Biochemist: What is the target, and where does the antibody sit?

Structural biologist: It is dihydrofolate reductase from Verrucomicrobiota. The Fv covers a patch of helices and loops. Structures and binding effects here are all computed, not measured.

Biochemist: The target sequence is MLTNEPSDVAAEAAVRPADGQVPNPDRLHWKAVAAVSLNRVIGRHNQIPWYLPEDFRWFKQLTNGGTLVMGRRTFESIGRVLPGRQTVVLSRAGFSHPSAMVARSLDEVAQMSLPEPVFICGGAEIYRIALPRCAELYLTRVKRIIRDGDAFFPPFEDDFELVETLRDEEQFAILHYRNRRLGTGAPPTA
The starting Fv is VH: QVHLQQSGAELLRPGTSVKMSCKASGYTFTGHYMGWTKQRPGHGLEWIGDINPGDGYSNYNEKFKGKATLTADKSSSTAYMQFSSLTSEDSAIYYCARMEWVDFGSRVMDYWGQGTSVTVSS VL: DIILTQDELSNPVTSGESVSISCRSSKSLTDSDGTTLLNWFLQRPGQSPQLLIYLASNRASGVSDRFSGSGSGTDFTLEISRVKAEDVGVYYCQQSYTIKWTFGGGTKLEIK

Predicted complex (target, then binder):
């Protein structure tokens, strides 16, 4: 998750449902997955500022069989379509790739027939607009403070409840959160 | 042409320190991590750690934390490794190697320097 | 720590023959999408290590197609066909599955 490209994010939809309304469950069974430093850095100079092979392997294990949704610069930093899952790149401008789908907005993603679960994978602007629609968050807390970070994971703790610590290692922990306002992870209807 | 030129052989006394260098050419120095390995006769190869030359972020093998210090000078395209409190166990050939991403989440040491021989005599 | 074990070759190899070099890991090096985080290096006499194979089976740039790697999980093989004098040296496997990279003890190839 190396990039933050607001210019690649589709036009903003309404930020929040009206009071007392539950957003459509078919749009809300997305899951977010991120690796985040103690000071919420996810990137520096378009690169991941750490090397954690166990986290990369966790990411692959978690997302296998599903769909990855990410911004263009995040896709380019990964360098290819990862096998065993569908990839959707969010871009408002002329991006194409022979092995990835393209969507101009999260609303377009919500209308696609995609293998479940659907994972939101960054960058920073995409997390900011997508987290309210995610039922779950899988967060790797990298146990470092990163100086000079320029891409950050948005504040989330008011909206997400920690439900399980999946791993806790010297250099990182893997944490599972649930959205306080959304139902548990029943799959979206295609 | 990727080339890593390491500093010359060192003969040192126990308890002292040594700082060895690795000068890179033929690629963008700050675009790749620089890794370091130790090779002793009869003990094979050991990974010491690596450094991002752009910002100095480093990873260390726990065995070498406090022993090795990795630094880099962007203006001279040179990576450095300093060893402290030398003992005879530190007598070895030390290599720098460029680290390249070969897949998501995977790096390898693809180009190696010629090595720096360090001898610690008691 | 992940321990990589390499056996010795029992005899020097005749030039032109094929040879297999094995590496065994104390833990699986294969992740959920089949990517296997094992690499092979050759160190010729008096030289620094040279990357031969990465991710179990991919040849590094400029490496002869006489070298091929295979295996997954805990068992890995480097095959060298039509062995030449230039292939003499020590072959190391190396894992990048964990943060602490480790190497096998090496397998020496000699030609009689």
């Amino acid at each position: 998750m190396l990039t933050n490209e607001p210019s690649d994010v589709a036009a903003e939809a309404a930020v929040r449902p009206a009071d007392g309304q539950v957003p459509n469950p078919d749009r809300l069974h997305w899951k977010a997955v991120a690796a985040v430093s103690l000071n919420r850095v996810i990137g520096r100079h378009n690169q991941i500022p750490w090397y954690l092979p166990e986290d990369f392997r966790w990411f692959k294990q978690l997302t296998n069989g599903g769909t990855l949704v990410m911004g263009r610069r995040t896709f380019e930093s990964i360098g290819r379509v990862l096998p065993g899952r569908q990839t959707v790149v969010l871009s408002r401008a002329g991006f194409s790739h022979p092995s990835a789908m393209v969507a101009r907005s999260l609303d377009e993603v919500a209308q696609m027939s995609l293998p479940e679960p659907v994972f939101i994978c960054g960058g920073a602007e995409i997390y900011r607009i997508a987290l309210p629609r995610c039922a779950e968050l899988y967060l790797t807390r990298v146990k470092r403070i990163i100086r000079d970070g320029d891409a950050f994971f948005p504040p989330f703790e008011d909206d997400f409840e920690l439900v399980e610590t999946l791993r806790d290692e010297e250099q990182f922990a893997i944490l599972h959160y649930r959205n306080r306002r959304l139902g548990t992870g029943a799959p979206p209807t295609a | 042409q990727v080339h890593l030129q390491q500093s010359g052989a060192e003969l040192l006394r126990p308890g002292t320190s040594v700082k060895m260098s690795c000068k890179a050419s033929g690629y963008t120095f700050t675009g790749h991590y620089m890794g370091w390995t130790k090779q002793r006769p009869g003990h094979g190869l050991e990974w010491i750690g690596d450094i991002n030359p752009g910002d100095g972020y480093s990873n260390y093998n726990e065995k070498f934390k406090g022993k090795a210090t990795l630094t880099a000078d962007k203006s001279s395209s040179t990576a450095y490794m300093q060893f402290s409190s030398l003992t005879s166990e530190d007598s070895a050939i030390y290599y720098c190697a460029r680290m390249e991403w070969v897949d998501f989440g995977s790096r390898v040491m693809d180009y190696w320097g010629q090595g720096t021989s360090v001898t610690v005599s008691s | 720590d992940i321990i990589l074990t390499q056996d010795e070759l029992s005899n020097p190899v005749t030039s032109g023959e094929s040879v297999s070099i094995s590496c065994r890991s104390s833990k699986s090096l294969t992740d959920s999408d089949g990517t296997t985080l094992l690499n092979w290096f050759l160190q010729r006499p008096g030289q620094s290590p040279q990357l031969l194979i990465y991710l179990a089976s991919n040849r590094a740039s400029g490496v002869s197609d006489r070298f091929s790697g295979s295996g997954s999980g805990t068992d890995f093989t480097l095959e060298i066909s039509r062995v030449k004098a230039e292939d003499v040296g020590v072959y190391y496997c190396q894992q990048s599955y964990t943060i602490k990279w480790t190497f096998g003890g090496g397998t020496k190839l000699e030609i009689k």

Structural biologist: Numbering is sequential along each chain. Antibody residues are marked VH or VL; the rest are the target's. Initially, VH F104 in CDR-H3 rests against F56, F59, K60, I78 and L82, while W101 of each chain meets Y51.

Biochemist: What does VH S58N + VL D33P do?

Structural biologist: It is predicted to destabilize the complex greatly, leaving no reliable pose. VH S58 in CDR-H2 only grazes R144, whereas VL D33 in CDR-L1 touches P83 and salt-bridges K60. Proline removes that charge and constrains the loop, though either substitution could be responsible.

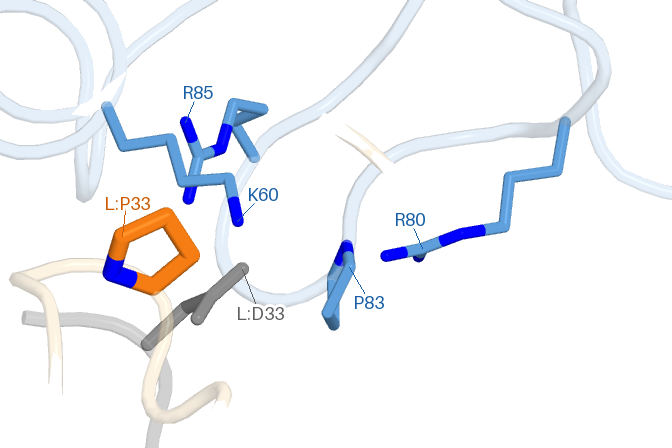
VL D33P overlaid on the earlier pose near K60, R80, P83 and R85, with the old side chain gray, the new orange and target residues blue. Each close-up shows one of several predicted models, with close polar atoms joined by dashes; the text follows the consensus of the predictions, so the two can differ.

Biochemist: And VL S32I?

Structural biologist: This mutant is predicted to stabilize the complex and becomes the incumbent. The CDR-L1 serine hydrogen-bonds to the Q61 backbone. Isoleucine gives that up but lies against K60, Q61 and N64, so broader packing apparently outweighs the bond.

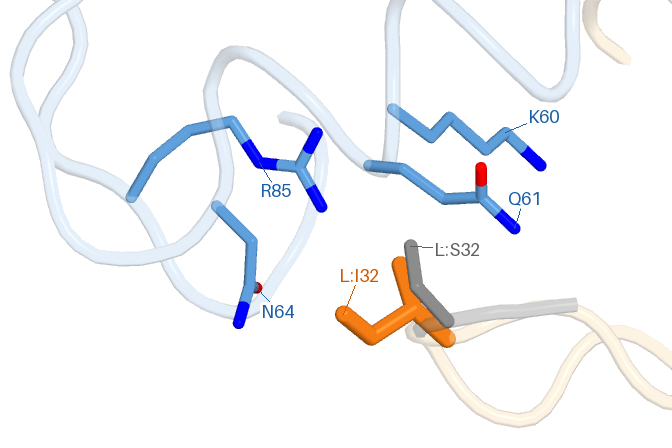
VL S32I with K60, Q61 and N64.

Biochemist: What about VH G31R + VH N52D?

Structural biologist: Strong stabilization is predicted, and both are carried forward. In CDR-H1, VH R31 reaches H45 where glycine has no steady contact. In CDR-H2, VH N52 only brushes R44, but aspartate salt-bridges both R44 and R144, while VH D55 loses R44 and nears D148. An acid suits those arginines, though the credit cannot be divided.

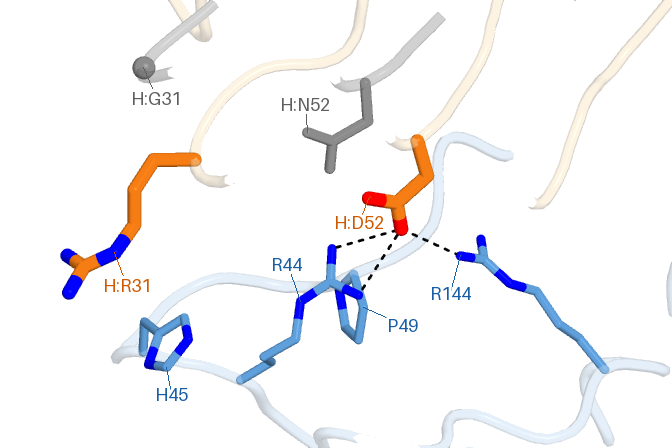
VH G31R + VH N52D with R44, H45 and R144.

Biochemist: How does VH D55N fare?

Structural biologist: It is predicted to destabilize the complex. The aspartate now pairs with R144, whereas asparagine merely skims R44, I146 and D148. VH D52 loses its R144 bridge too. Those attractions seem to matter more than repulsion from D148.

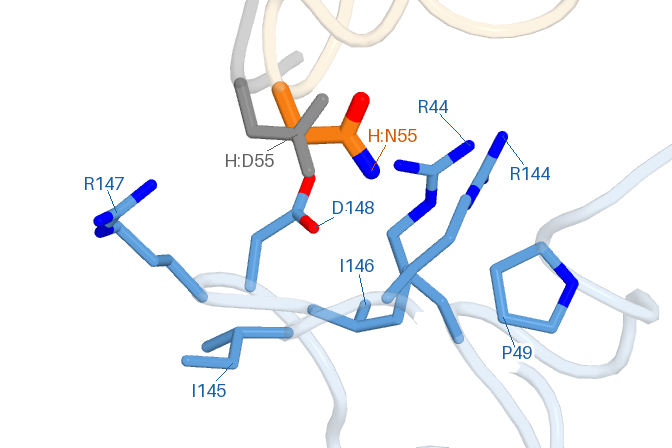
VH D55N with R44, R144, I146 and D148.

Biochemist: And VH Y57F + VL Y97N?

Structural biologist: Predicted stability is about the same, so the incumbent stays. In CDR-H2, phenylalanine leans on R144 as tyrosine does. In CDR-L3, asparagine keeps the backbone hydrogen bond to R57 and trades ring packing for another hydrogen bond, perhaps an even exchange.

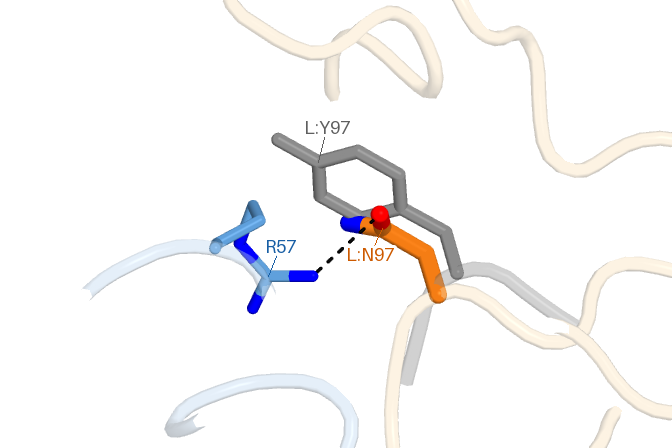
VL Y97N with R57.

Biochemist: What happens with VL I99T?

Structural biologist: No real change is predicted, and it is not kept. This CDR-L3 isoleucine lies at the fringe of Y51, P53 and Q171. Threonine settles against P53, but VH W101 loses its Y51 packing.

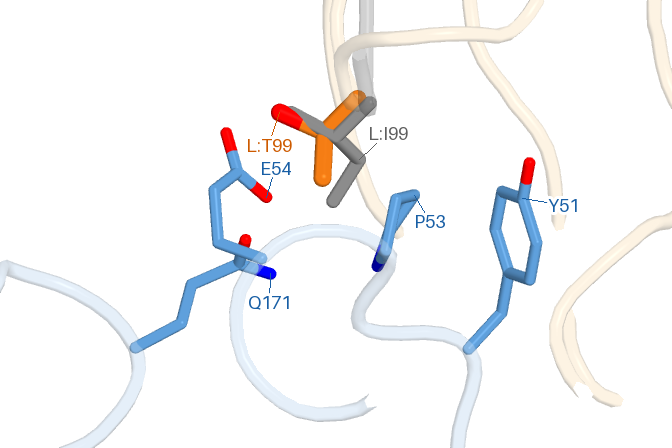
VL I99T with Y51, P53 and Q171.

Biochemist: What of VH R107Q + VL T35D?

Structural biologist: The pair is predicted to stabilize the complex, giving a new incumbent. In CDR-H3, glutamine preserves arginine's packing on Y51. In CDR-L1, threonine's hydrogen bond to R80 gives way to aspartate bridges with K60 and R80, while VL D33 switches from R80 to R85. Both substitutions make the Fv more negative, which plausibly suits this basic surface.

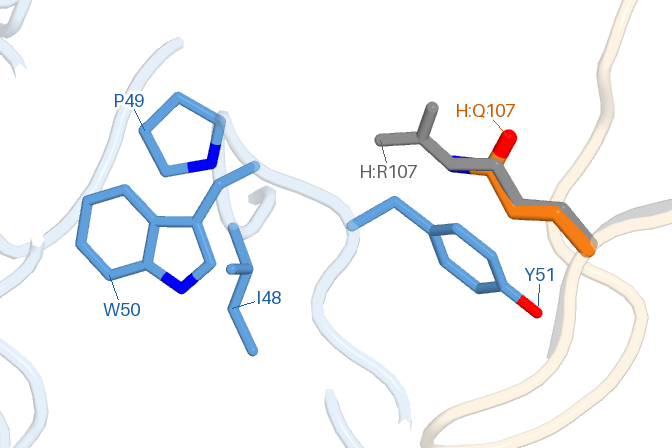
VH R107Q with P49, W50 and Y51.

Biochemist: And VL D31R?

Structural biologist: The prediction is severe destabilization, with no dependable pose. This CDR-L1 aspartate lies against R57 and K60 and salt-bridges the lysine. Arginine would put a positive charge beside both, the likely cause.

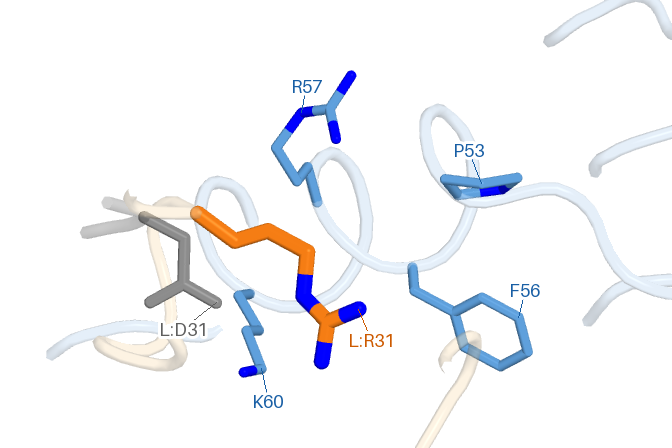
VL D31R overlaid on the earlier pose near R57 and K60.

Biochemist: How about VL D31E?

Structural biologist: Predicted stability holds level, and the incumbent remains. Glutamate keeps the K60 bridge and adds one to R57, though packing on K60 is lost, as is that of VH F104 on F56. Charge seems more important here than length.

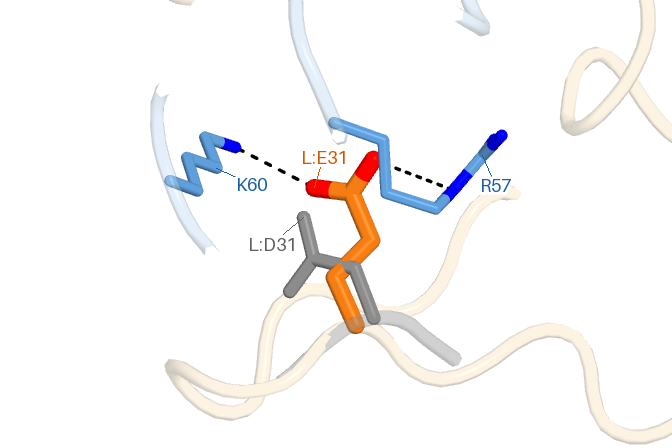
VL D31E with R57 and K60.

Biochemist: What does VH N59H + VL D33L give?

Structural biologist: It is predicted to destabilize the complex sharply. In CDR-H2, histidine turns a glancing contact with Q171 into a hydrogen bond. Leucine fits against K60, L82 and P83 but forfeits aspartate's bridges to K60 and R85. I suspect that loss, although it is not isolated.

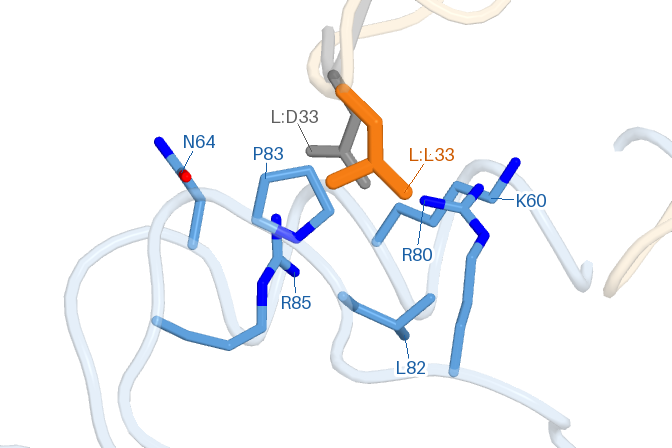
VL D33L with K60, L82, P83 and R85.

Biochemist: And VL D31Y + VL D33G?

Structural biologist: A large destabilization is predicted. Tyrosine retains packing on R57 and K60 and hydrogen-bonds to K60, while glycine offers R85 a backbone hydrogen bond. Both aspartates' salt bridges vanish, however, and VL I32 loses K60 and N64. Neutral contacts appear to be poor replacements here.

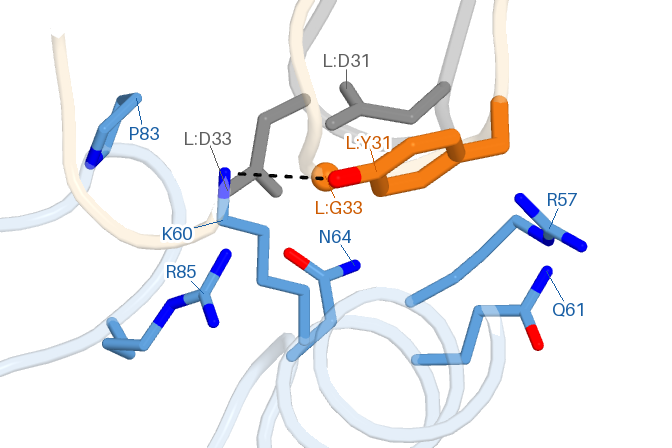
VL D31Y + VL D33G with R57, K60 and R85.

Biochemist: What about VH D103S + VL I99D?

Structural biologist: The predicted effect is neutral, so neither is adopted. In CDR-H3, serine reduces the R80 salt bridge to a hydrogen bond. VL D99 sits closer than isoleucine, touching Y51 and P53 and hydrogen-bonding to Q171. The effects may cancel, or both may be small.

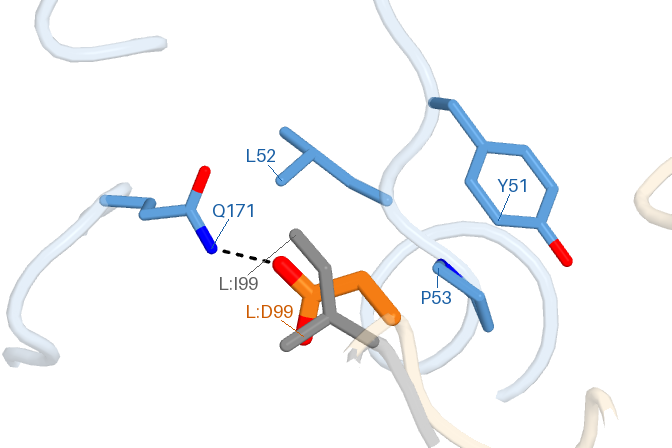
VL I99D with Y51, P53 and Q171.

Biochemist: And VL I99Y?

Structural biologist: It is predicted neither to stabilize nor to destabilize the complex appreciably, and the incumbent stands. Tyrosine replaces loose contacts with packing on P53, but VL S96 loses its backbone hydrogen bond to Y51. This position seems tolerant.

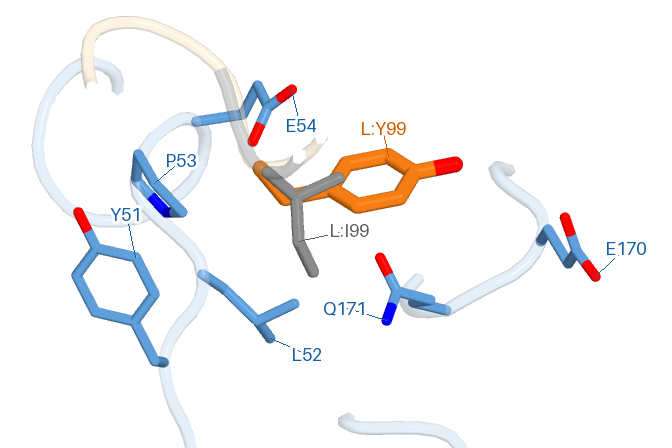
VL I99Y with Y51, P53 and Q171.

Biochemist: How does VH Y57R do?

Structural biologist: Predicted stability hardly moves, so tyrosine stays. Arginine rests on R144 despite their like charges. As phenylalanine does so too, a broad side-chain surface may suffice.

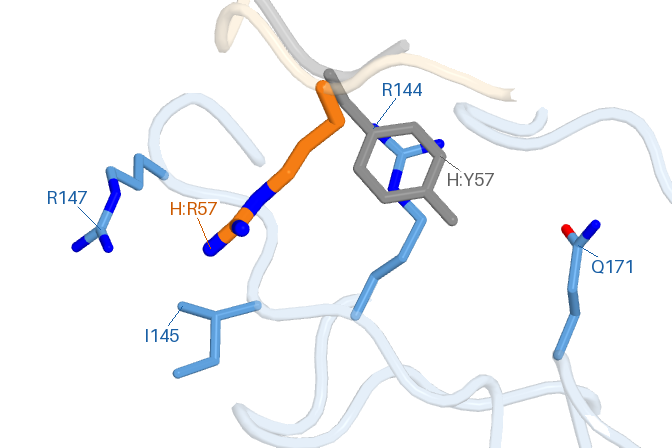
VH Y57R with R144.

Biochemist: What about VH D55K + VL I32L?

Structural biologist: This mutant is predicted to destabilize the complex heavily, and no credible pose emerges. Lysine reverses the charge paired with R144, and leucine reshapes the contact with K60, Q61 and N64. The reversal is the likelier cause, given VH D55N, but leucine is not cleared.

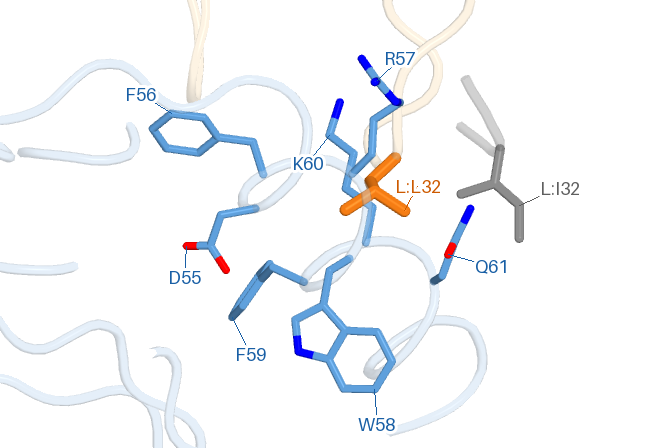
VL I32L overlaid on the earlier pose near K60 and Q61.

Biochemist: And VH R31H + VH D55Q?

Structural biologist: Destabilization is predicted. Histidine makes only faint contact with H45, which arginine packs against. Glutamine meets I146 and R147 and hydrogen-bonds to the R147 backbone, but the R144 bridge goes, along with both bridges from VH D52. That echoes VH D55N, though histidine may contribute.

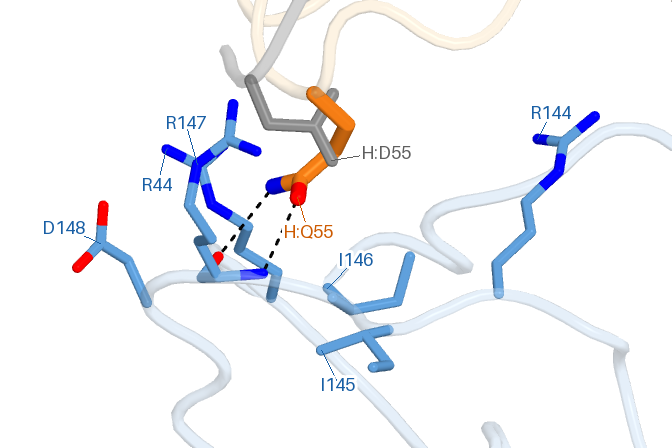
VH D55Q with R44, R144, I146 and R147.

Biochemist: Which design is best overall?

Structural biologist: The incumbent, carrying VH G31R + VH N52D + VH R107Q + VL S32I + VL T35D. Its modelled interface is confident, and it is predicted to form a much more stable complex than the starting Fv.

Its sequence is VH: QVHLQQSGAELLRPGTSVKMSCKASGYTFTRHYMGWTKQRPGHGLEWIGDIDPGDGYSNYNEKFKGKATLTADKSSSTAYMQFSSLTSEDSAIYYCARMEWVDFGSQVMDYWGQGTSVTVSS VL: DIILTQDELSNPVTSGESVSISCRSSKSLTDIDGDTLLNWFLQRPGQSPQLLIYLASNRASGVSDRFSGSGSGTDFTLEISRVKAEDVGVYYCQQSYTIKWTFGGGTKLEIK

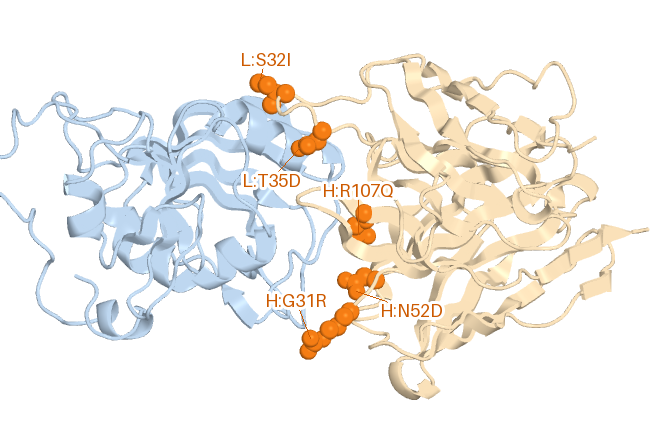
The final complex, target pale blue and Fv pale orange, with side chains that differ from the start as orange spheres.

Biochemist: So what does this target want from a binder?

Structural biologist: The predictions favor acids facing two basic patches: VH D52 and VH D55 against R44 and R144, and VL D31, VL D33 and VL D35 against K60, R80 and R85. Glutamate also serves at VL 31. They favor isoleucine over serine at VL 32, and accommodate arginine at VH 31 and glutamine at VH 107, neither tested alone.

VH F104 and both W101 residues supply aromatic packing around F56 and Y51, though they are never varied. VH 57 and VL 99 accept quite different side chains without predicted gain.

Avoid reversing the charge at VL 31 or removing it at VH 55. Keep VL D33 too: every mutant lacking it is predicted to destabilize the complex greatly, albeit always alongside a second substitution.